The target was dihydrofolate reductase from Alcaligenaceae.

Target sequence: MPPGPPIRLVVAYTDNRVIGRDGAMPWRLPADLAHFKRSTLGHPIIMGRKTWLSLGRPLPGRRNLVLSRDPAFAAPGAEHHATLEAALASCAQADLVCVIGGEQVFRLALPLADELIATEIHADLDGDTWFPPLPAGQWRETERLPQPPENGLAYDFVTYRRVPGTQAA

Starting minibinder: MEESVFDRLENGDAESEADEEIARRVLEALDAGDNAAMRRALSEVPYSSPLYYLFLFIFILFGPN

Predicted structure:
């Protein structure tokens, strides 16, 4: 029996692996916003408290699940879960579950994830949050789609899939 | 400390009454599901304005497909 639905990480990061600065992305890539929407629409999305607060409203067309250890945390229009494991358990009937950040949630989810939908931005930018390096031997690049540059930034849409048998328990 | 994208839109630069009016129109259009009104509001924002990308962010991620 499968242990649960597949887990997809959806992330954009720079050559120096920056995902954020001061609660926002330090780049402006409209096509990447559309790519994020295509990659998550119709699936539950799991995020940390800071990511939720930066959005301010639930993203439509998706169950929004917010991780916070504060039992009094309220996320109107979203579900609150104390742990990643609890959020994943609540998604047992889904075909796919997406994790959308931030840094701490990606670090928790990466050992469990099956698929990484990445936007790789070919620049070094200053930031204060990062995407962890992929563990050697655990991930295989299966698709890379170079994109037309936007706002002076070159970037690719990249898919990585987990090498079978390398998931943490 | 942490401002949402909607807070940033509503609390944009106080020096621009035009930006405040456009922000109100964007929020009204979003609530109504009116893509044409969203596009019209977006077309009035200078490309260099920090509000331009906030409008686009909201339109793409929170707007209808």
């Amino acid at each position: 029996m499968p242990p649960g639905p597949p887990i997809r990480l959806v992330v954009a990061y720079t050559d120096n692996r920056v995902i954020g600065r001061d609660g926002a992305m330090p780049w402006r890539l409209p096509a990447d916003l559309a790519h994020f929407k295509r990659s998550t629409l119709g699936h539950p999305i799991i995020m940390g408290r800071k990511t939720w607060l930066s959005l301010g409203r639930p993203l439509p067309g998706r169950r929004n699940l917010v991780l916070s250890r504060d039992p009094a945390f309220a996320a109107p229009g979203a579900e609150h879960h104390a742990t990643l494991e609890a959020a994943l358990a609540s998604c047992a009937q889904a075909d796919l579950v997406c994790v959308i950040g931030g840094e701490q949630v990606f670090r928790l989810a990466l050992p469990l994830a099956d698929e990484l939908i990445a936007t790789e931005i070919h620049a070094d930018l200053d930031g204060d949050t990062w995407f962890p390096p992929l563990p050697a031997g655990q991930w295989r690049e299966t698709e890379r789609l170079p994109q037309p540059p936007e706002n002076g930034l070159a970037y690719d849409f990249v898919t990585y899939r987990r090498v079978p048998g390398t998931q943490a328990a | 400390m942490e401002e949402s994208v909607f807070d940033r839109l509503e609390n944009g630069d106080a020096e621009s009454e035009a930006d405040e009016e456009i922000a109100r129109r964007v929020l009204e259009a979003l609530d109504a599901g009116d893509n044409a009104a969203m596009r019209r509001a977006l077309s009035e924002v200078p490309y260099s304005s920090p509000l331009y990308y906030l409008f686009l962010f909201i339109f793409i991620l929170f707007g209808p497909n």

All structures and binding effects described here were computed rather than measured, and would need experiments to confirm them.

## Trial 1: V5H

Binder V5, in helix 1, shared a backbone-to-backbone hydrogen bond with target S54. Replacing it with histidine gave a design that ranked worse than the starting binder, which remained the reference, meaning the best design so far. No reliable bound arrangement emerged. Histidine has the same backbone groups as valine, so its larger, more polar side chain may have fitted poorly.

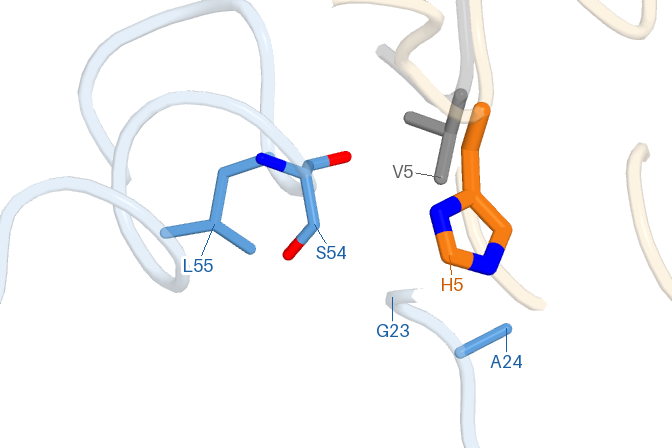
Binder V5H near target G23, A24, S54 and L55, with the old side chain gray, the new one orange and target residues blue. These views use one predicted model apiece and draw its polar contacts as dashes; the text goes by what most predictions agree on, which may be fewer bonds.

## Trial 2: R8L, L30I, L61F, N65S

Binder R8 and L30 only grazed target A24 and R57, respectively. Binder L61, in helix 4, lay against target L33 and F36 and hydrogen-bonded through its backbone to R62, while binder N65 hydrogen-bonded to target K37. Together the edits were predicted to destabilize the complex greatly. The binder could not be placed with confidence. Crowding by the new phenylalanine was one possible cause.

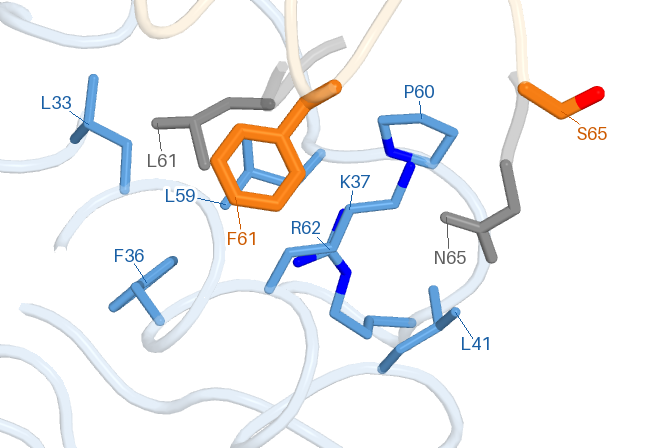
Binder L61F and N65S with target L33, F36, K37, L41 and R62.

## Trial 3: F6Y, Y53W, F62V

Three aromatic binder residues changed. F6 had rested on target R57, and F62 on target L55, R57 and L59. Y53 had covered target R28, P30 and L33 and hydrogen-bonded to the L29 backbone. Computed binding went down sharply, leaving no dependable pose. Valine may have been too small to replace F62, although the edits could not be judged separately.

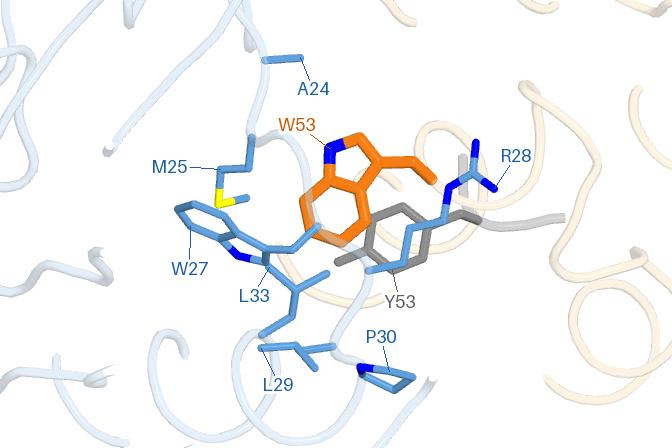
Binder Y53W with target R28, L29, P30 and L33.

## Trial 4: L30D, Y53L, L56Y, L61D

Binder L30 lightly touched target R57. Along binder helix 4, Y53 met target R28, L29, P30 and L33, L56 met target P30, and L61 met target L33 and F36. The variant ranked far worse, and its position on the target was uncertain. Putting charged aspartate against the nonpolar patch that held binder L61 was a plausible contributor.

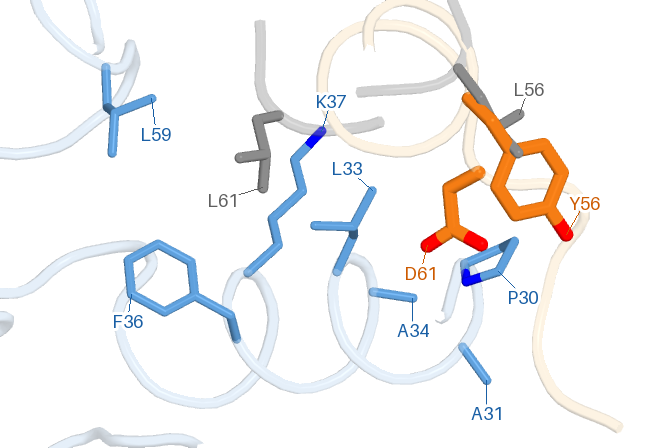
Binder L61D and L56Y, overlaid on the reference pose, with target P30, L33 and F36.

## Trial 5: Y53W

Binder Y53, with its ring against target R28, P30 and L33 and its hydrogen bond to the L29 backbone, now changed alone. This edit was predicted to stabilize the complex, and the variant became the reference.

W53 packed against all four target residues. The tyrosine's hydrogen bond disappeared, as did the one from binder L61 to target R62, so the broader ring probably repaid those losses through packing. In hindsight, the decline in trial 3 likely involved F6Y, F62V or both.

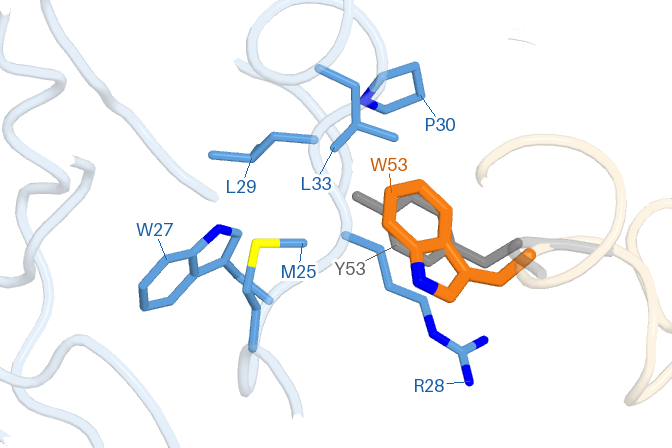
Binder Y53W with target M25, W27, R28, L29, P30 and L33.

## Trial 6: S4N, F6H, L61K, F62M

Binder S4 skimmed target L53 through G56. The other old residues were hydrophobic: F6 lay on target R57, L61 on target L33 and F36, and F62 on target L55, R57 and L59. The result was far inferior by the score, with no trustworthy model of the complex. Lysine at binder position 61 may have posed the same problem as aspartate, a charge facing a nonpolar surface.

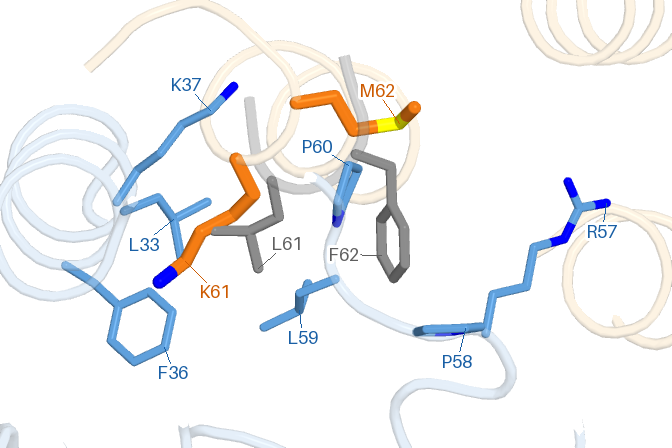
Binder L61K and F62M, overlaid on the reference pose, with target L33, F36, R57 and L59.

## Trial 7: V5S

Serine replaced binder V5, the backbone partner of target S54. The design ranked worse. That hydrogen bond survived and binder E2 gained contact with target K50, but binder F57 lost its packing against target L55. Since histidine had also fared poorly, valine's compact, nonpolar shape may have helped seat the binder.

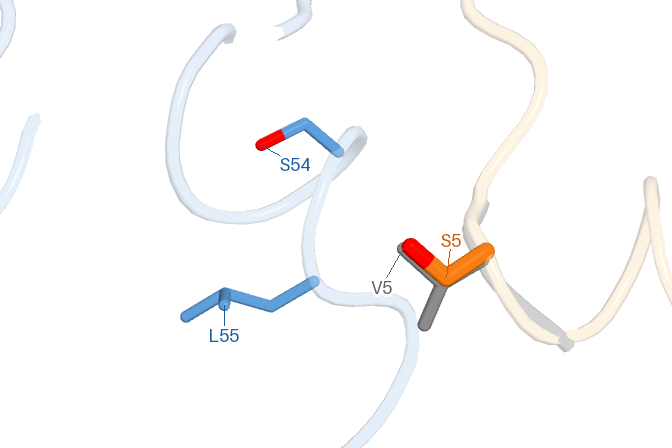
Binder V5S beside target S54 and L55.

## Trial 8: S4Y, V5N, N65P

Near one end of the binder, S4 brushed target L53 through G56 and V5 hydrogen-bonded to target S54. At the other, N65 rested on target L41. The combination was predicted to be very harmful, and no clear binding mode was found. Another polar replacement for V5 fitted the earlier pattern, though tyrosine's bulk or proline's rigidity could also have mattered.

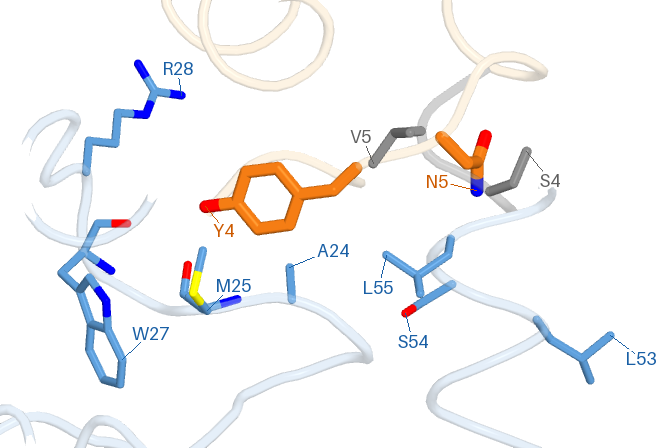
Binder S4Y and V5N, overlaid on the reference pose, with target A24, L53, S54 and L55.

## Trial 9: S4Y, F62K, G63D

Binder S4 made only glancing contacts, whereas F62 sat against target L55, R57 and L59, and the binder's G63 backbone hydrogen-bonded to target K37. Computed binding went down steeply. The pose was too uncertain to read. Lysine may have been unwelcome beside the target's leucines and positive R57, and losing glycine may have restricted the binder's tail.

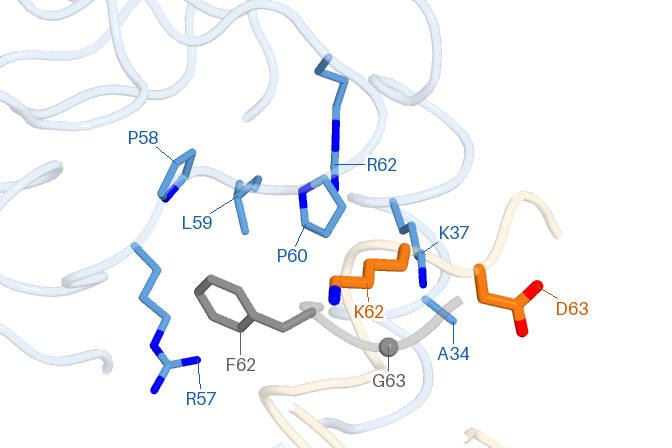
Binder F62K and G63D, overlaid on the reference pose, with target K37, R57, L59 and R62.

## Trial 10: E10R, V26F, L54I

Binder E10, V26 and L54, in helices 1, 2 and 4, had no persistent contact with the target. The variant ranked far better and became the reference, carrying all three edits forward.

The contacts did not explain this gain. Binder R10 lay near the like charge of target R57, binder F26 and I54 made no steady target contact, and binder N65 lost its packing against target L41. Better packing within the binder was possible, but no single edit could be credited.

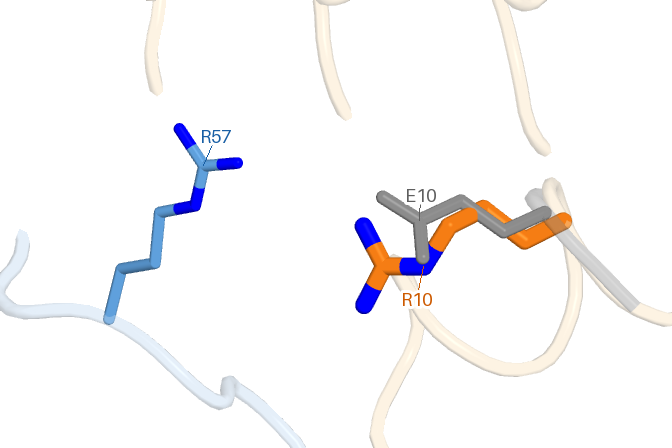
Binder E10R with target R57.

## Trial 11: F62L

Binder F62, whose ring spanned target L55, R57 and L59, became leucine. This single edit was predicted to destabilize the complex severely.

Leucine still reached target R57 and L59, but not L55. Binder I60 lost contact with target P30, and binder G63 lost its hydrogen bond to target K37. New contacts from binder F6 to target G56 and binder Y47 to target N151 did not compensate. Hydrophobicity alone seemed insufficient here, and the ring's reach probably helped position the end of helix 4.

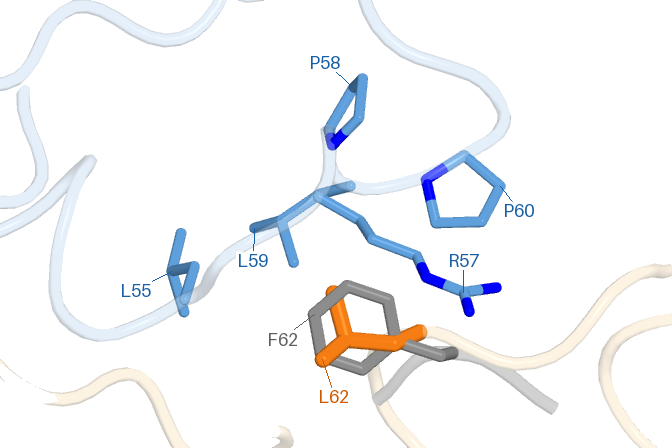
Binder F62L with target L55, R57, P58 and L59.

## Trial 12: E3D, L56I, F62H

In the binder, E3 grazed target L53 and S54, L56 met target P30, and F62 covered target L55, R57 and L59. By the score, the variant was inferior. Binder D3 had no steady contact, I56 kept target P30, and binder F6 gained target G56. Like leucine, H62 held target R57 and L59 but missed L55, suggesting that a smaller, polar ring also left the site underfilled.

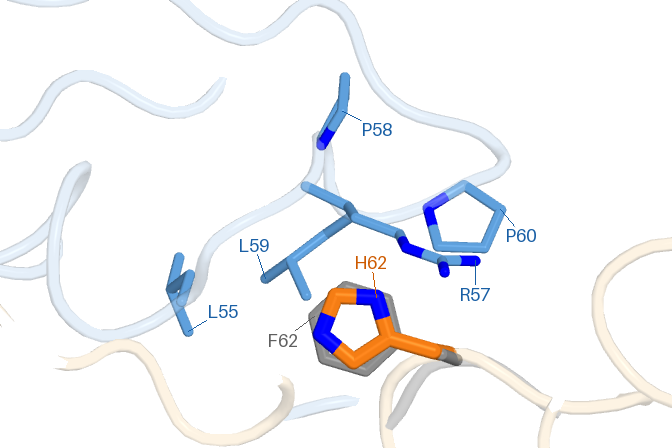
Binder F62H with target L55, R57, P58 and L59.

## Trial 13: V5L, W53L, F57M, G63Y

Binder V5 and G63 made backbone hydrogen bonds to target S54 and K37, respectively. Binder W53 covered target R28, L29, P30 and L33, and binder F57 lay on target M25 and L33. This design ranked far worse.

Binder L5 kept its hydrogen bond, but the leucine at position 53 retained only target R28, and M57 only target L33. Both binder Y63 and N65 lacked hydrogen bonds to target K37. Thinner packing and a loosened tail probably both contributed.

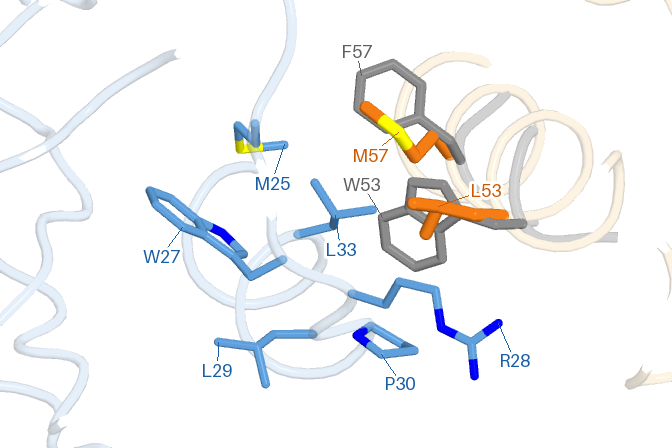
Binder W53L and F57M with target M25, R28, L29, P30 and L33.

## Trial 14: E2V, D31Y, L56V, F57M

Binder E2 leaned on target L53, and binder D31, in helix 2, formed a salt bridge with target R57. Binder L56 touched target P30, and F57 touched target M25 and L33. With these edits, computed binding went down.

Binder V2 added contact with target S54, and V56 kept target P30. Binder Y31 traded the salt bridge for a hydrogen bond and packing with the same arginine, while M57 again missed target M25. Losing either the charge pair or the phenyl ring could have outweighed the gains.

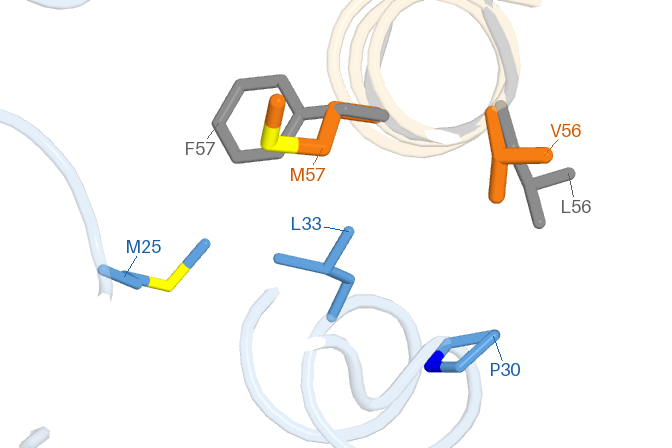
Binder F57M and L56V with target M25, P30 and L33.

## Trial 15: E2L, L56R, L61F, F62V

Binder E2 and L56 contacted target L53 and P30, respectively. Binder L61 met target L33 and F36, and F62 met target L55, R57 and L59. The edits were predicted to be strongly harmful, and the binder's placement was unresolved. L61F and F62V had each appeared in an earlier large decline, making them plausible but unproven causes.

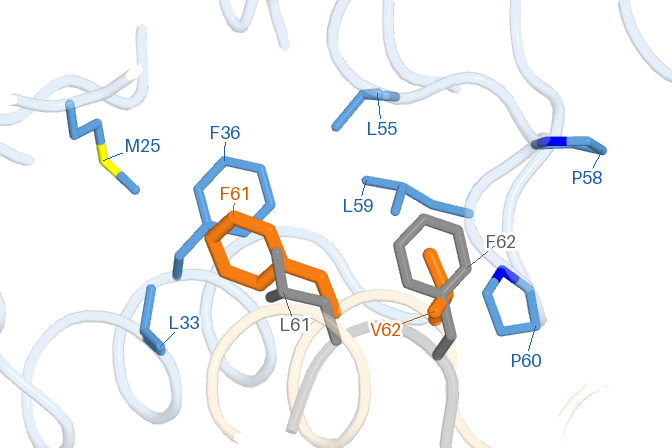
Binder L61F and F62V with target L33, F36, L55 and L59.

## Trial 16: E3P

Proline replaced E3 in the binder's opening loop, where glutamate had only brushed target L53 and S54. The edit was predicted to be harmless but brought no gain, so the reference stood. P3 still grazed target L53, although binder E2 no longer packed there. This edge of the interface apparently tolerated some rearrangement.

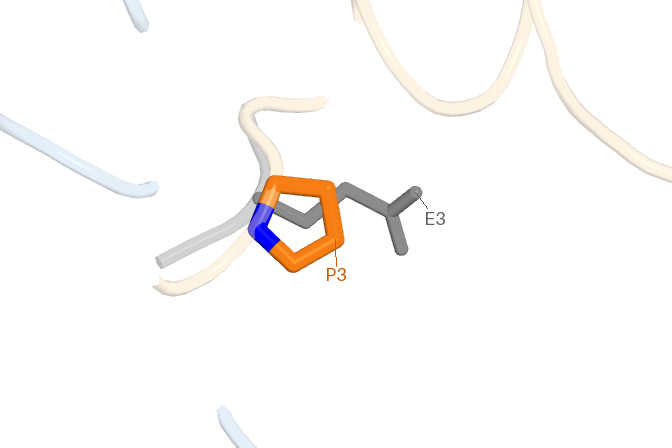
Binder E3P, with no target residue close enough to draw.

## Trial 17: M1R, D7E, M38L, Y47K

Binder M1 and Y47 lay in loops, D7 in helix 1 and M38 in helix 3, all without lasting target contacts. The variant was superior by the score and became the reference, with all four edits retained. None of the new residues engaged the target steadily either, so the contacts offered no explanation. Changes in the binder's fold or overall charge may have played a part.

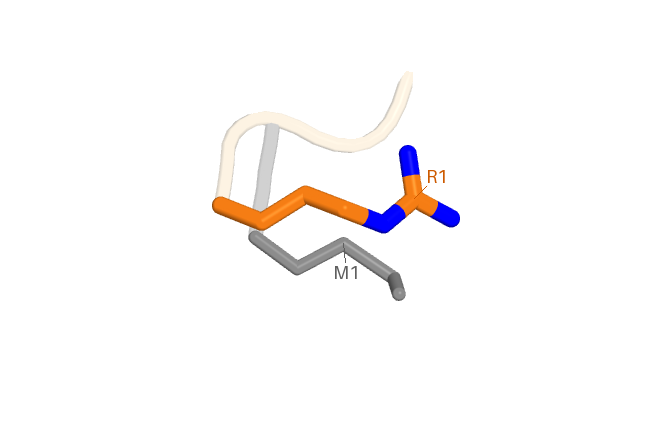
Binder M1R, with no target residue within drawing distance.

## Trial 18: A14P, E17D, A18E

Binder A14, in a loop, and E17 and A18, in helix 2, had no consistent partners on the target. Computed binding was essentially unchanged, and the edits were not kept. The new residues also lacked steady contacts, although binder L61 gained packing against target L59. These positions probably had little influence on the interface.

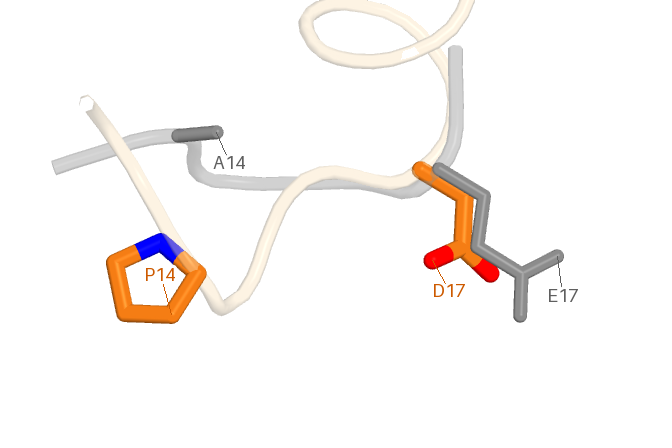
Binder A14P and E17D, with the old binder overlaid on the new pose and no target residue near enough to draw.

## The overall best design

The design from trial 17 was the overall best and ranked far better than the start. It carried M1R, D7E, E10R, V26F, M38L, Y47K, Y53W and L54I, and its interface was predicted with confidence.

Final sequence: REESVFERLRNGDAESEADEEIARRFLEALDAGDNAALRRALSEVPKSSPLYWIFLFIFILFGPN

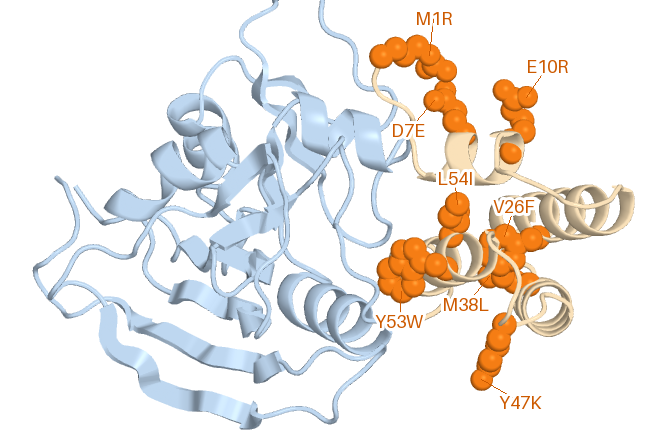
The whole final complex, with the target pale blue, the binder pale orange and side chains that differ from the start as orange spheres.

## What the predictions favored

The predictions favored a hydrophobic face on binder helix 4. Tryptophan outperformed tyrosine at position 53, covering target R28, L29, P30 and L33. Phenylalanine at 62 spanned target L55, R57 and L59, where even leucine fell well short. Between them, binder F57 met target M25, L33 and L55, while aliphatic L56, I60 and L61 together covered target P30, L33, A34 and F36. Binder positions 56, 57 and 61 were edited only in combinations, and 60 never, so their preferences were less certain.

Around this face, the favored design kept valine at 5, with its backbone bonded to target S54, and set binder F6 and acidic D31 against target R57. Binder R8 hydrogen-bonded to the backbone of target D22, and the binder's G63, P64 and N65 tail to target K37.

The predictions argued most directly against shrinking F62 or making V5 polar. More tentatively, they disfavored removing the rings at binder positions 53 and 57, adding charge at 61 or 62, enlarging 61, and replacing G63. Positions without steady target contacts also deserved attention, since grouped edits there improved computed binding for reasons the contacts did not reveal.